The starting design was a helical minibinder of 87 residues, set against an SMI1 / KNR4 family (SUKH-1) protein from Streptosporangiales. Its first two helices lay across a surface made mostly of loops.

Target sequence: MNITEINGLPLPRELLDLLDSGRWRVPDDRARLAEVFGDRPVQPVFYQVDLMLSENAAWAGETSPYYLGEPDPIRPPGDIDPRRSLLIGDLGPDLPFALDYRGPGEPGVCYLASWGDRWVTVAESVADLAVRCGL

Starting binder: SDKEDIYKLIDIFKKIKEFMEENEYSDEALYNASLGRKLLVQDPEKLKDFLKVAEGKTIEEALKIIIALGQHPDKSIEEAYEIGKQQ

Here is the predicted structure of the unmutated complex.
Amino acid sequence: MNITEINGLPLPRELLDLLDSGRWRVPDDRARLAEVFGDRPVQPVFYQVDLMLSENAAWAGETSPYYLGEPDPIRPPGDIDPRRSLLIGDLGPDLPFALDYRGPGEPGVCYLASWGDRWVTVAESVADLAVRCGL
Amino acid sequence: SDKEDIYKLIDIFKKIKEFMEENEYSDEALYNASLGRKLLVQDPEKLKDFLKVAEGKTIEEALKIIIALGQHPDKSIEEAYEIGKQQ
Repeated sequence: MNITEINGLPLPRELLDLLDSGRWRVPDDRARLAEVFGDRPVQPVFYQVDLMLSENAAWAGETSPYYLGEPDPIRPPGDIDPRRSLLIGDLGPDLPFALDYRGPGEPGVCYLASWGDRWVTVAESVADLAVRCGL
Repeated sequence: SDKEDIYKLIDIFKKIKEFMEENEYSDEALYNASLGRKLLVQDPEKLKDFLKVAEGKTIEEALKIIIALGQHPDKSIEEAYEIGKQQ
């Protein structure tokens, strides 16, 4: 499948490369993964394209307050903007991580931490995440 | 409201995460707590019942309910509370 964007947002080249080469998957080193995200993974999944499409179709629609983190008047709507982000995985269950397109340059990676408390930045890009996770 | 209930739940989850980090929990307990968390996030009626039963209880007691709910997803919140007390 040659999908290069979802919800009008371009997938980063590094993510496309990781998907195409089979390296976009949960790393074996779960302690390293936990260190990167700050939480122990329970049902981790790095979304392949089909799941990425379906999860983001739902993400673009009505979203429970659970998934929105803290509001922020300086950077509205807050921790995350469902219209300017793409879900790319989950530490599970219902602890997603996403690309945030609101900044300059490549999208950063953020994660819904501490059982829904707020979204936090965990990497500056997919390339950075790949290095941190050992992909 | 359902929105207010979700915010109350998030506050409880934050305290539970702090409690679990301060007290060693097995991978099995973490797994069941995570399943219980999912059920409460996704089912407004279970969430309402949980908030009622957990009112006035300690964070450890609230966590035991959540773990028991994860172990027994078809049980009511009150049944999960009774199961959790025995564990």

The binder's Phe13, Ile16, Lys17, Met20, Ala33 and Arg37 surrounded the target's Trp115, while its Ile6, Ile10 and Val41 met target Tyr66. Binder Lys14, Lys17 and Asp27 formed salt bridges with target Asp117, Asp39 and Arg40, respectively.

All structures and effects here were computed, not measured, by comparing predicted interfaces. Each step mutated the template, meaning the best binder up to that point.

## Step 1: Ile10Tyr + Lys17Leu + Ala33Val

Predicted verdict on these mutations: a heavy loss. The model could not place the variant reliably, leaving no new contacts to interpret. The original side chains had touched target Tyr66, Asp39, Ser114 and Trp115, so several parts of the site were changed at once.

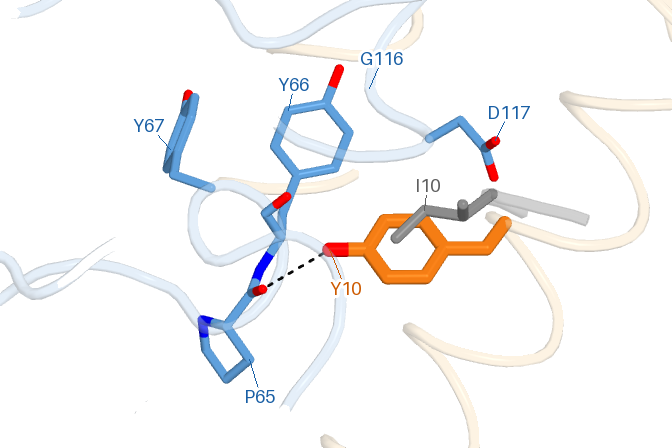
Ile10Tyr near target Pro65, Tyr66 and Asp117, with the old side chain gray, the new one orange and target residues blue. These views use one predicted model apiece and draw its polar contacts as dashes; a bond that most other predictions lack is treated as absent in the text.

## Step 2: Ser34Leu

Our model estimated that Ser34Leu boosted binding. On helix 2, the small serine had reached only target Pro93, whereas leucine also reached Val42, Leu95 and Trp115. It probably filled a hydrophobic hollow that serine had left largely empty. This variant became the template.

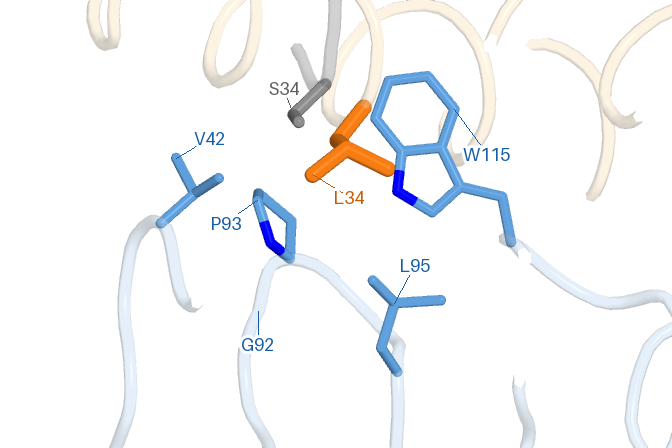
Ser34Leu among target Val42, Pro93, Leu95 and Trp115.

## Step 3: Leu30Val

Grafting Leu30Val onto the template left its predicted grip about the same. The shorter side chain still touched target Val42 and Trp115, which may explain the tolerance, although binder Leu34 lost contact with Val42. The template kept Leu30.

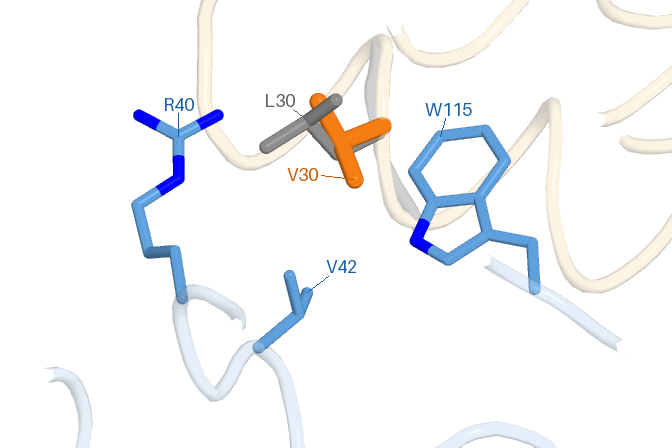
Leu30Val beside target Arg40, Val42 and Trp115.

## Step 4: Ile10Leu + Lys17Met + Arg37Phe

In modelled binding, this variant fell far short of the template. Leu10 stayed against target Tyr66, but Met17 could not form the salt bridge to target Asp39. Phe37 gave up arginine's hydrogen bonds to target Tyr66 and the backbone of Pro93, Asp94 and Trp115. Losing so much polar bonding was the likely cost, though no single mutation can be blamed.

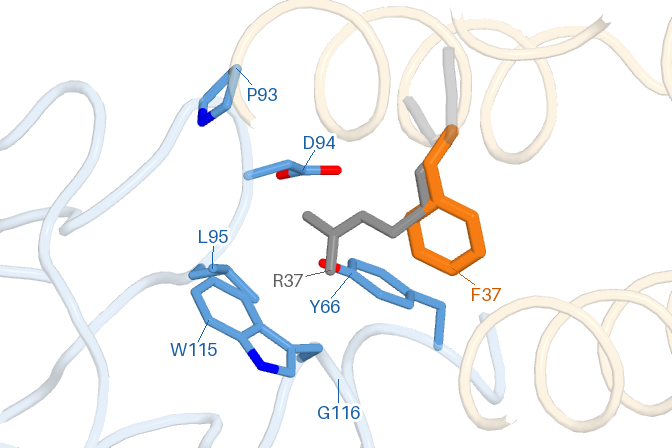
Arg37Phe near target Tyr66, Pro93, Asp94 and Trp115.

## Step 5: Ala33Phe

The prediction placed Ala33Phe below the template. Alanine had sat against target Trp115, yet the much larger ring found no stable partner, and binder Lys17 lost its bridge to target Asp39. There was probably too little room for it.

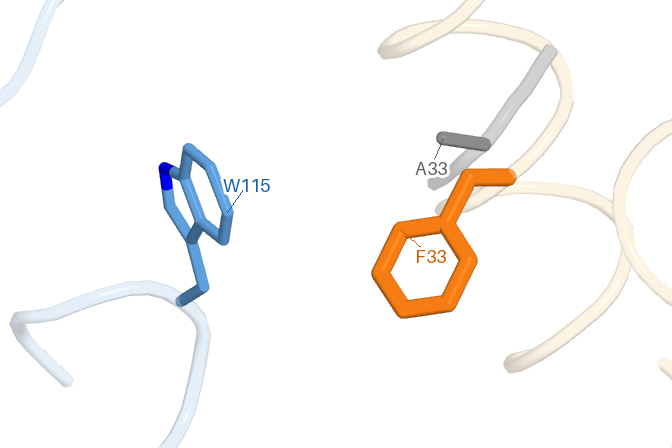
Ala33Phe next to target Trp115.

## Step 6: Ile6Lys

With Ile6Lys, the binder's expected grip stayed much as it was. This helix 1 position traded nonpolar contact with target Pro65 and Tyr66 for a salt bridge to target Glu70. The two may have offset each other, and Ile6 remained.

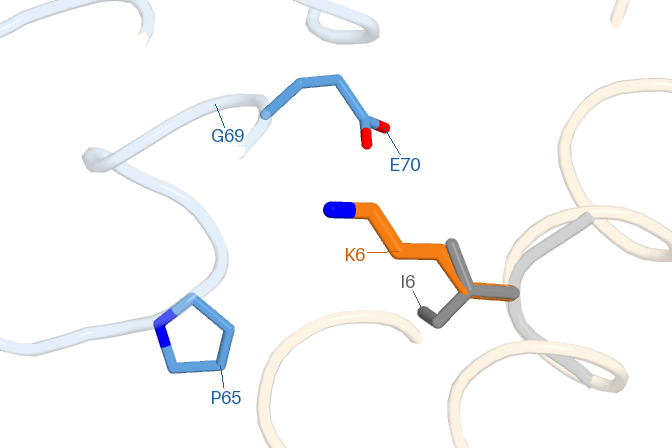
Ile6Lys near target Pro65 and Glu70, with the old binder laid onto the new pose.

## Step 7: Lys3His + Lys17Arg + Arg37Glu

The computed verdict on this trio was a loss. His3 let go of target Pro65, and Arg17 bonded to the backbone of target Trp115 instead of pairing with Asp39. Glu37 kept a hydrogen bond to target Tyr66 but lost the backbone bonds and brought a negative charge close to target Asp94, plausibly causing repulsion.

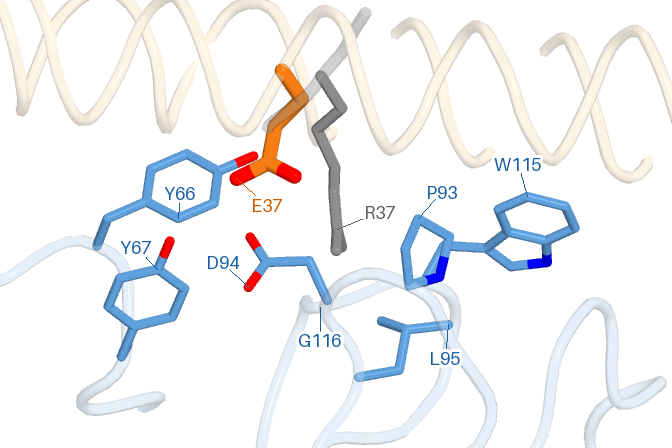
Arg37Glu near target Tyr66, Asp94 and Trp115.

## Step 8: Phe13Thr + Leu34Ala + Glu45Lys

The model estimated that these mutations sharply diminished binding. Thr13 still touched target Trp115, and position 45, on helix 3, had no lasting target contact in either form. Ala34 retained only target Pro93, so reopening the hollow is the most obvious suspect. Binder Lys17 also lost its bridge to target Asp39.

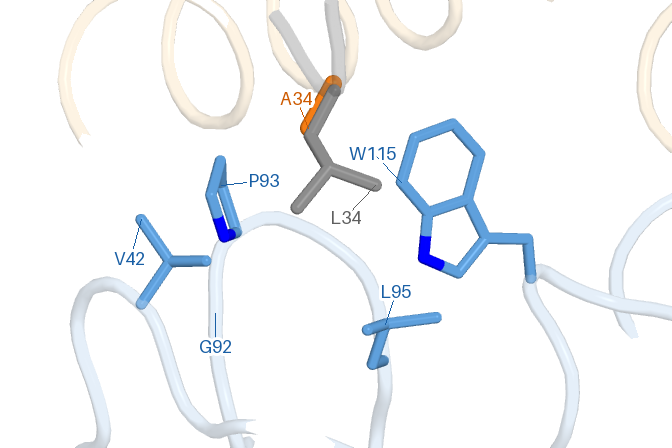
Leu34Ala among target Val42, Pro93, Leu95 and Trp115.

## Step 9: Arg37Lys

Putting Arg37Lys into the template improved its predicted grip. Lysine kept the hydrogen bonds to target Tyr66 and the Asp94 backbone, dropped those to the Pro93 and Trp115 backbone, and added a salt bridge with Asp94. That charge pairing may have outweighed the lost bonds. Lys37 was carried forward.

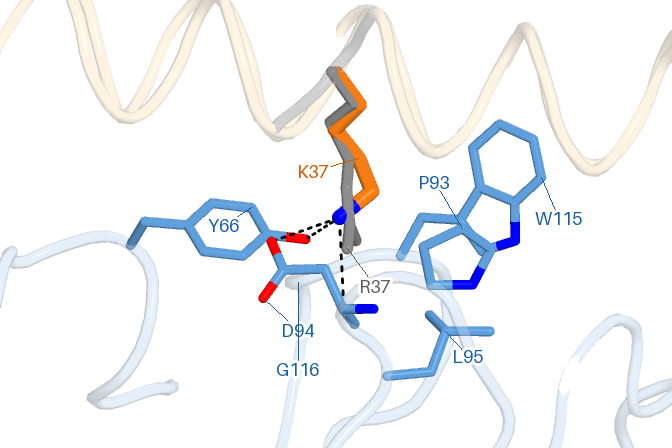
Arg37Lys near target Tyr66, Asp94 and Trp115.

## Step 10: Ile6Met

The Ile6Met variant roughly matched the template in predicted binding. Methionine covered target Pro65 and Tyr66 just as isoleucine had, again suggesting an undemanding position. The mutation was not kept.

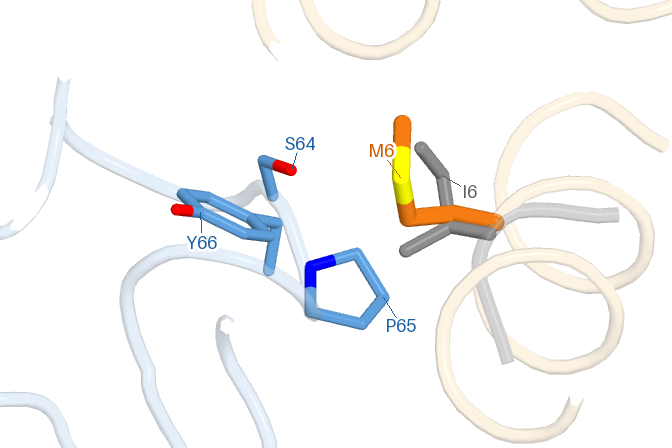
Ile6Met beside target Ser64, Pro65 and Tyr66.

## Step 11: Leu34Arg

The calculation put Leu34Arg about level with the template. Arginine lost target Trp115 but still lay against Pro93 and Leu95, and it hydrogen-bonded to the backbone of target Arg40 and Gly92. Its long stem apparently stood in for part of the leucine while its tip found polar partners. Leu34 stayed.

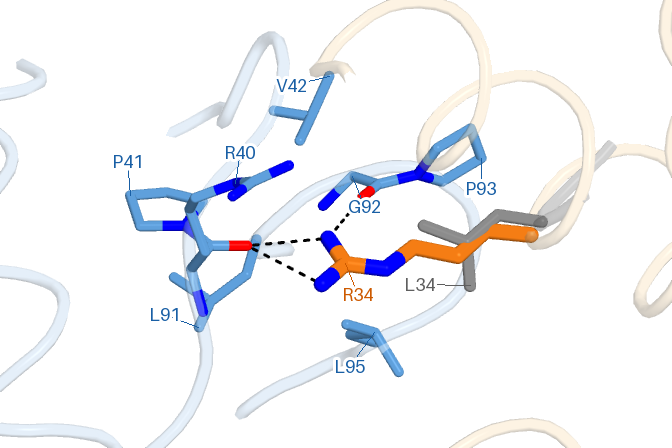
Leu34Arg near target Arg40, Gly92, Pro93 and Leu95.

## Step 12: Lys17Phe + Leu30Asp + Lys38His

These mutations greatly loosened the modelled grip. Phe17 touched target Trp115 but lost Asp39 and Ser114. Asp30 exchanged target Val42 and Trp115 for a salt bridge with Arg40, and His38 added a hydrogen bond to its existing partner, target Asp94. The new polar links evidently did not make up for what was lost.

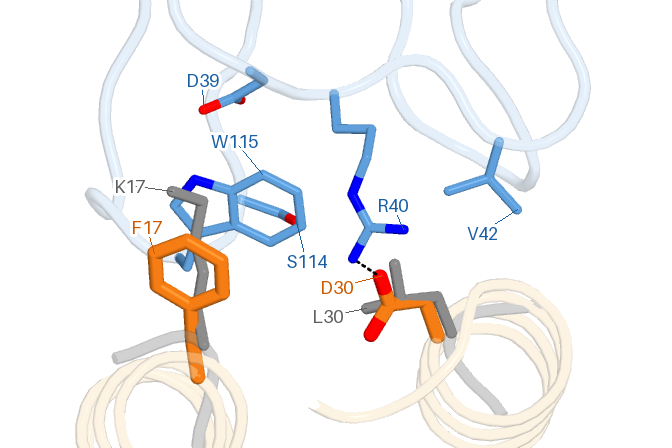
Lys17Phe and Leu30Asp near target Asp39, Arg40, Val42 and Trp115.

## Step 13: Phe13Val + Lys37Arg + Glu45Lys

Here the predicted verdict was a gain. Val13 maintained contact with target Trp115, and Lys45 remained without a regular target partner. Arg37 bonded to the backbone of target Pro93 and Asp94, giving up the hydrogen bond to Tyr66, while binder Lys38 took over the Asp94 salt bridge.

That handover may explain why arginine now served well, but the credit cannot be divided among the three mutations. All went into the template.

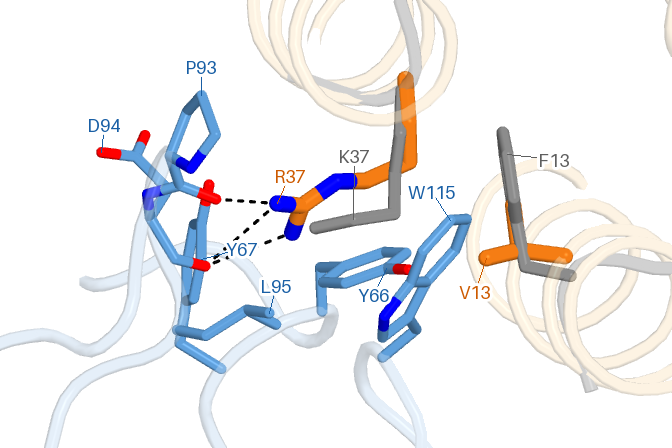
Lys37Arg and Phe13Val near target Tyr66, Pro93, Asp94 and Trp115.

## Step 14: Ile10Phe + Lys17Ala + Asp27Trp

By the model's estimate, this set weakened binding severely. Phe10 added contact with target Asp117, and Trp27 touched target Val42 and bonded to its backbone. However, Ala17 and Trp27 removed the salt bridges to target Asp39 and Arg40, which the added aromatic surface seemingly could not replace.

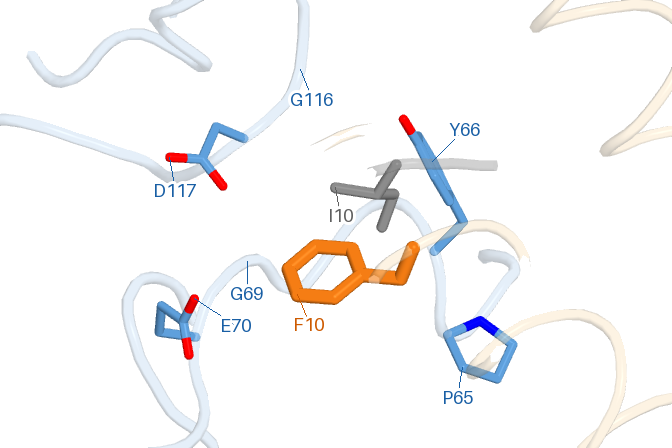
Ile10Phe near target Pro65, Tyr66 and Asp117.

## Step 15: Tyr7Asn + Val13Phe + Leu35Ala

Adding these mutations to the template loosened its predicted hold. Position 7 had no persistent target contact before or after, position 35 only grazed target Pro93, and Phe13 met target Trp115 as valine had. Binder Leu9 and Ala33 lost their contacts while Arg37 gained some, so the contacts give no clear explanation.

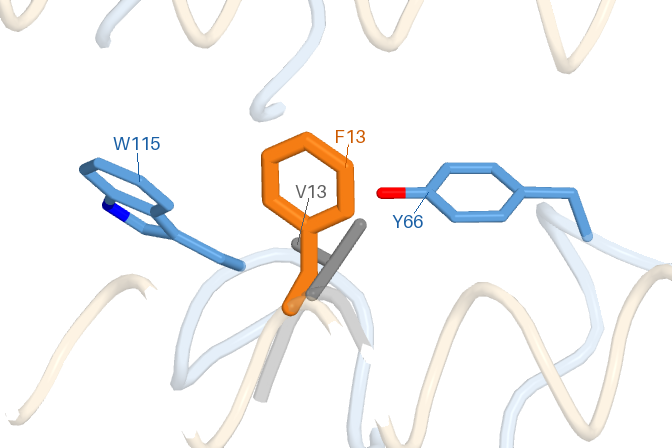
Val13Phe near target Tyr66 and Trp115.

## Step 16: Leu34Pro

The Leu34Pro variant's computed binding trailed the template's by a wide margin. Proline kept target Pro93 but lost Val42, Leu95 and Trp115, and the binder's salt bridges to target Asp39 and Asp117 vanished. Lacking a backbone NH, proline may have distorted helix 2 as well as underfilling the hollow.

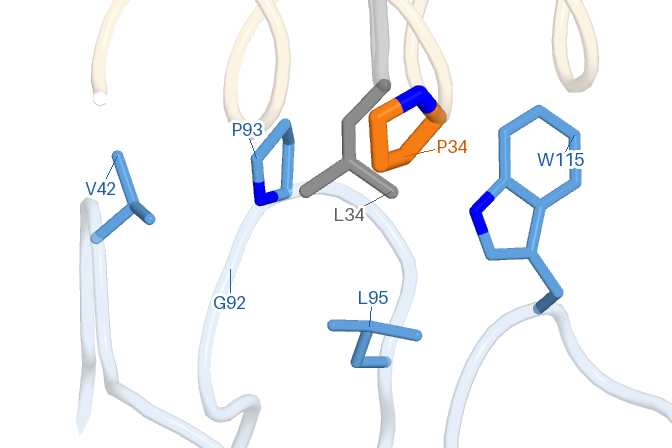
Leu34Pro among target Val42, Pro93, Leu95 and Trp115.

## Step 17: Leu34Ile

The model ranked Leu34Ile below the template. Isoleucine touched the same target residues, Val42, Pro93, Leu95 and Trp115, so the contacts do not account for the drop. Branching next to the backbone may suit the hollow or the helix less well.

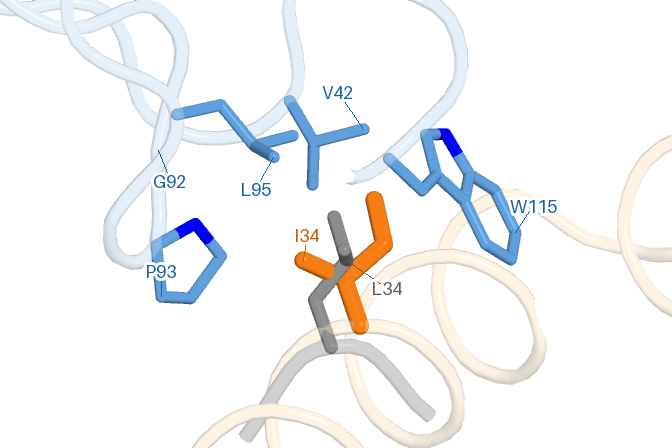
Leu34Ile among target Val42, Pro93, Leu95 and Trp115.

## Step 18: Lys14Arg + Lys17Ala + Leu34His

This combination slackened the expected grip drastically. No trustworthy bound arrangement emerged, so the cause is uncertain. The replaced residues had supplied the salt bridges to target Asp117 and Asp39 and had filled the hollow.

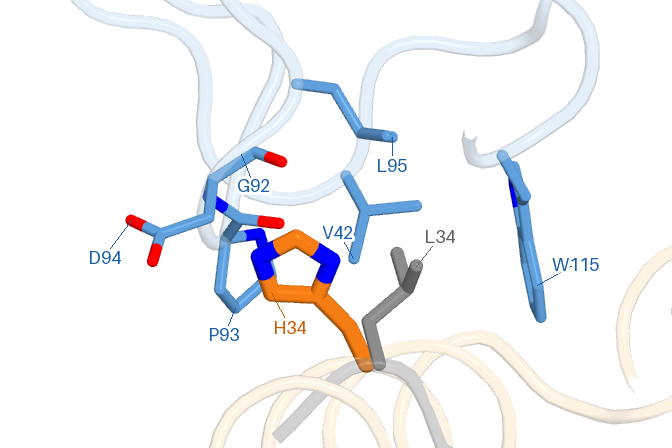
Leu34His near target Val42, Pro93, Leu95 and Trp115, with the variant laid onto the earlier design's pose.

## What the target wants

The best design came from step 13 and differed from the start by Phe13Val + Ser34Leu + Glu45Lys. Its interface was confidently modelled, and its predicted binding was far better than the starting design's.

Final binder: SDKEDIYKLIDIVKKIKEFMEENEYSDEALYNALLGRKLLVQDPKKLKDFLKVAEGKTIEEALKIIIALGQHPDKSIEEAYEIGKQQ

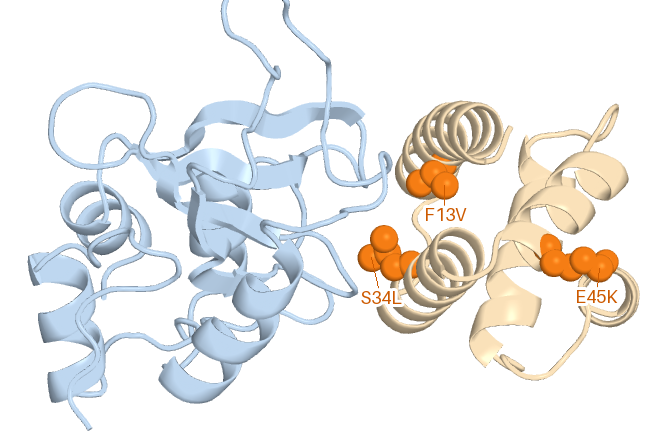
The final complex, with the target pale blue, the binder pale orange and side chains that differ from the start as orange spheres.

The predictions favored nonpolar side chains around target Trp115, at binder positions 13, 20, 30, 33 and 34. The clearest preference was for leucine at 34, between target Val42, Pro93, Leu95 and Trp115. Arginine roughly equalled it, while serine, isoleucine and especially proline did worse. Position 33 was better left as alanine than enlarged to phenylalanine, and position 30 accepted leucine or valine. Near target Pro65 and Tyr66, binder Ile10 and Val41 provided further nonpolar contact, and position 6 was permissive.

Around that core, the predictions favored complementary charges: binder Lys14 facing target Asp117, Lys17 facing Asp39, Asp27 facing Arg40, and lysine or arginine at 37, alongside Lys38, facing Asp94. They argued against an acidic or aromatic residue at 37 and against replacing Lys17, though those changes were only tried in combinations. Every variant without Lys17 was predicted to bind less well than its template.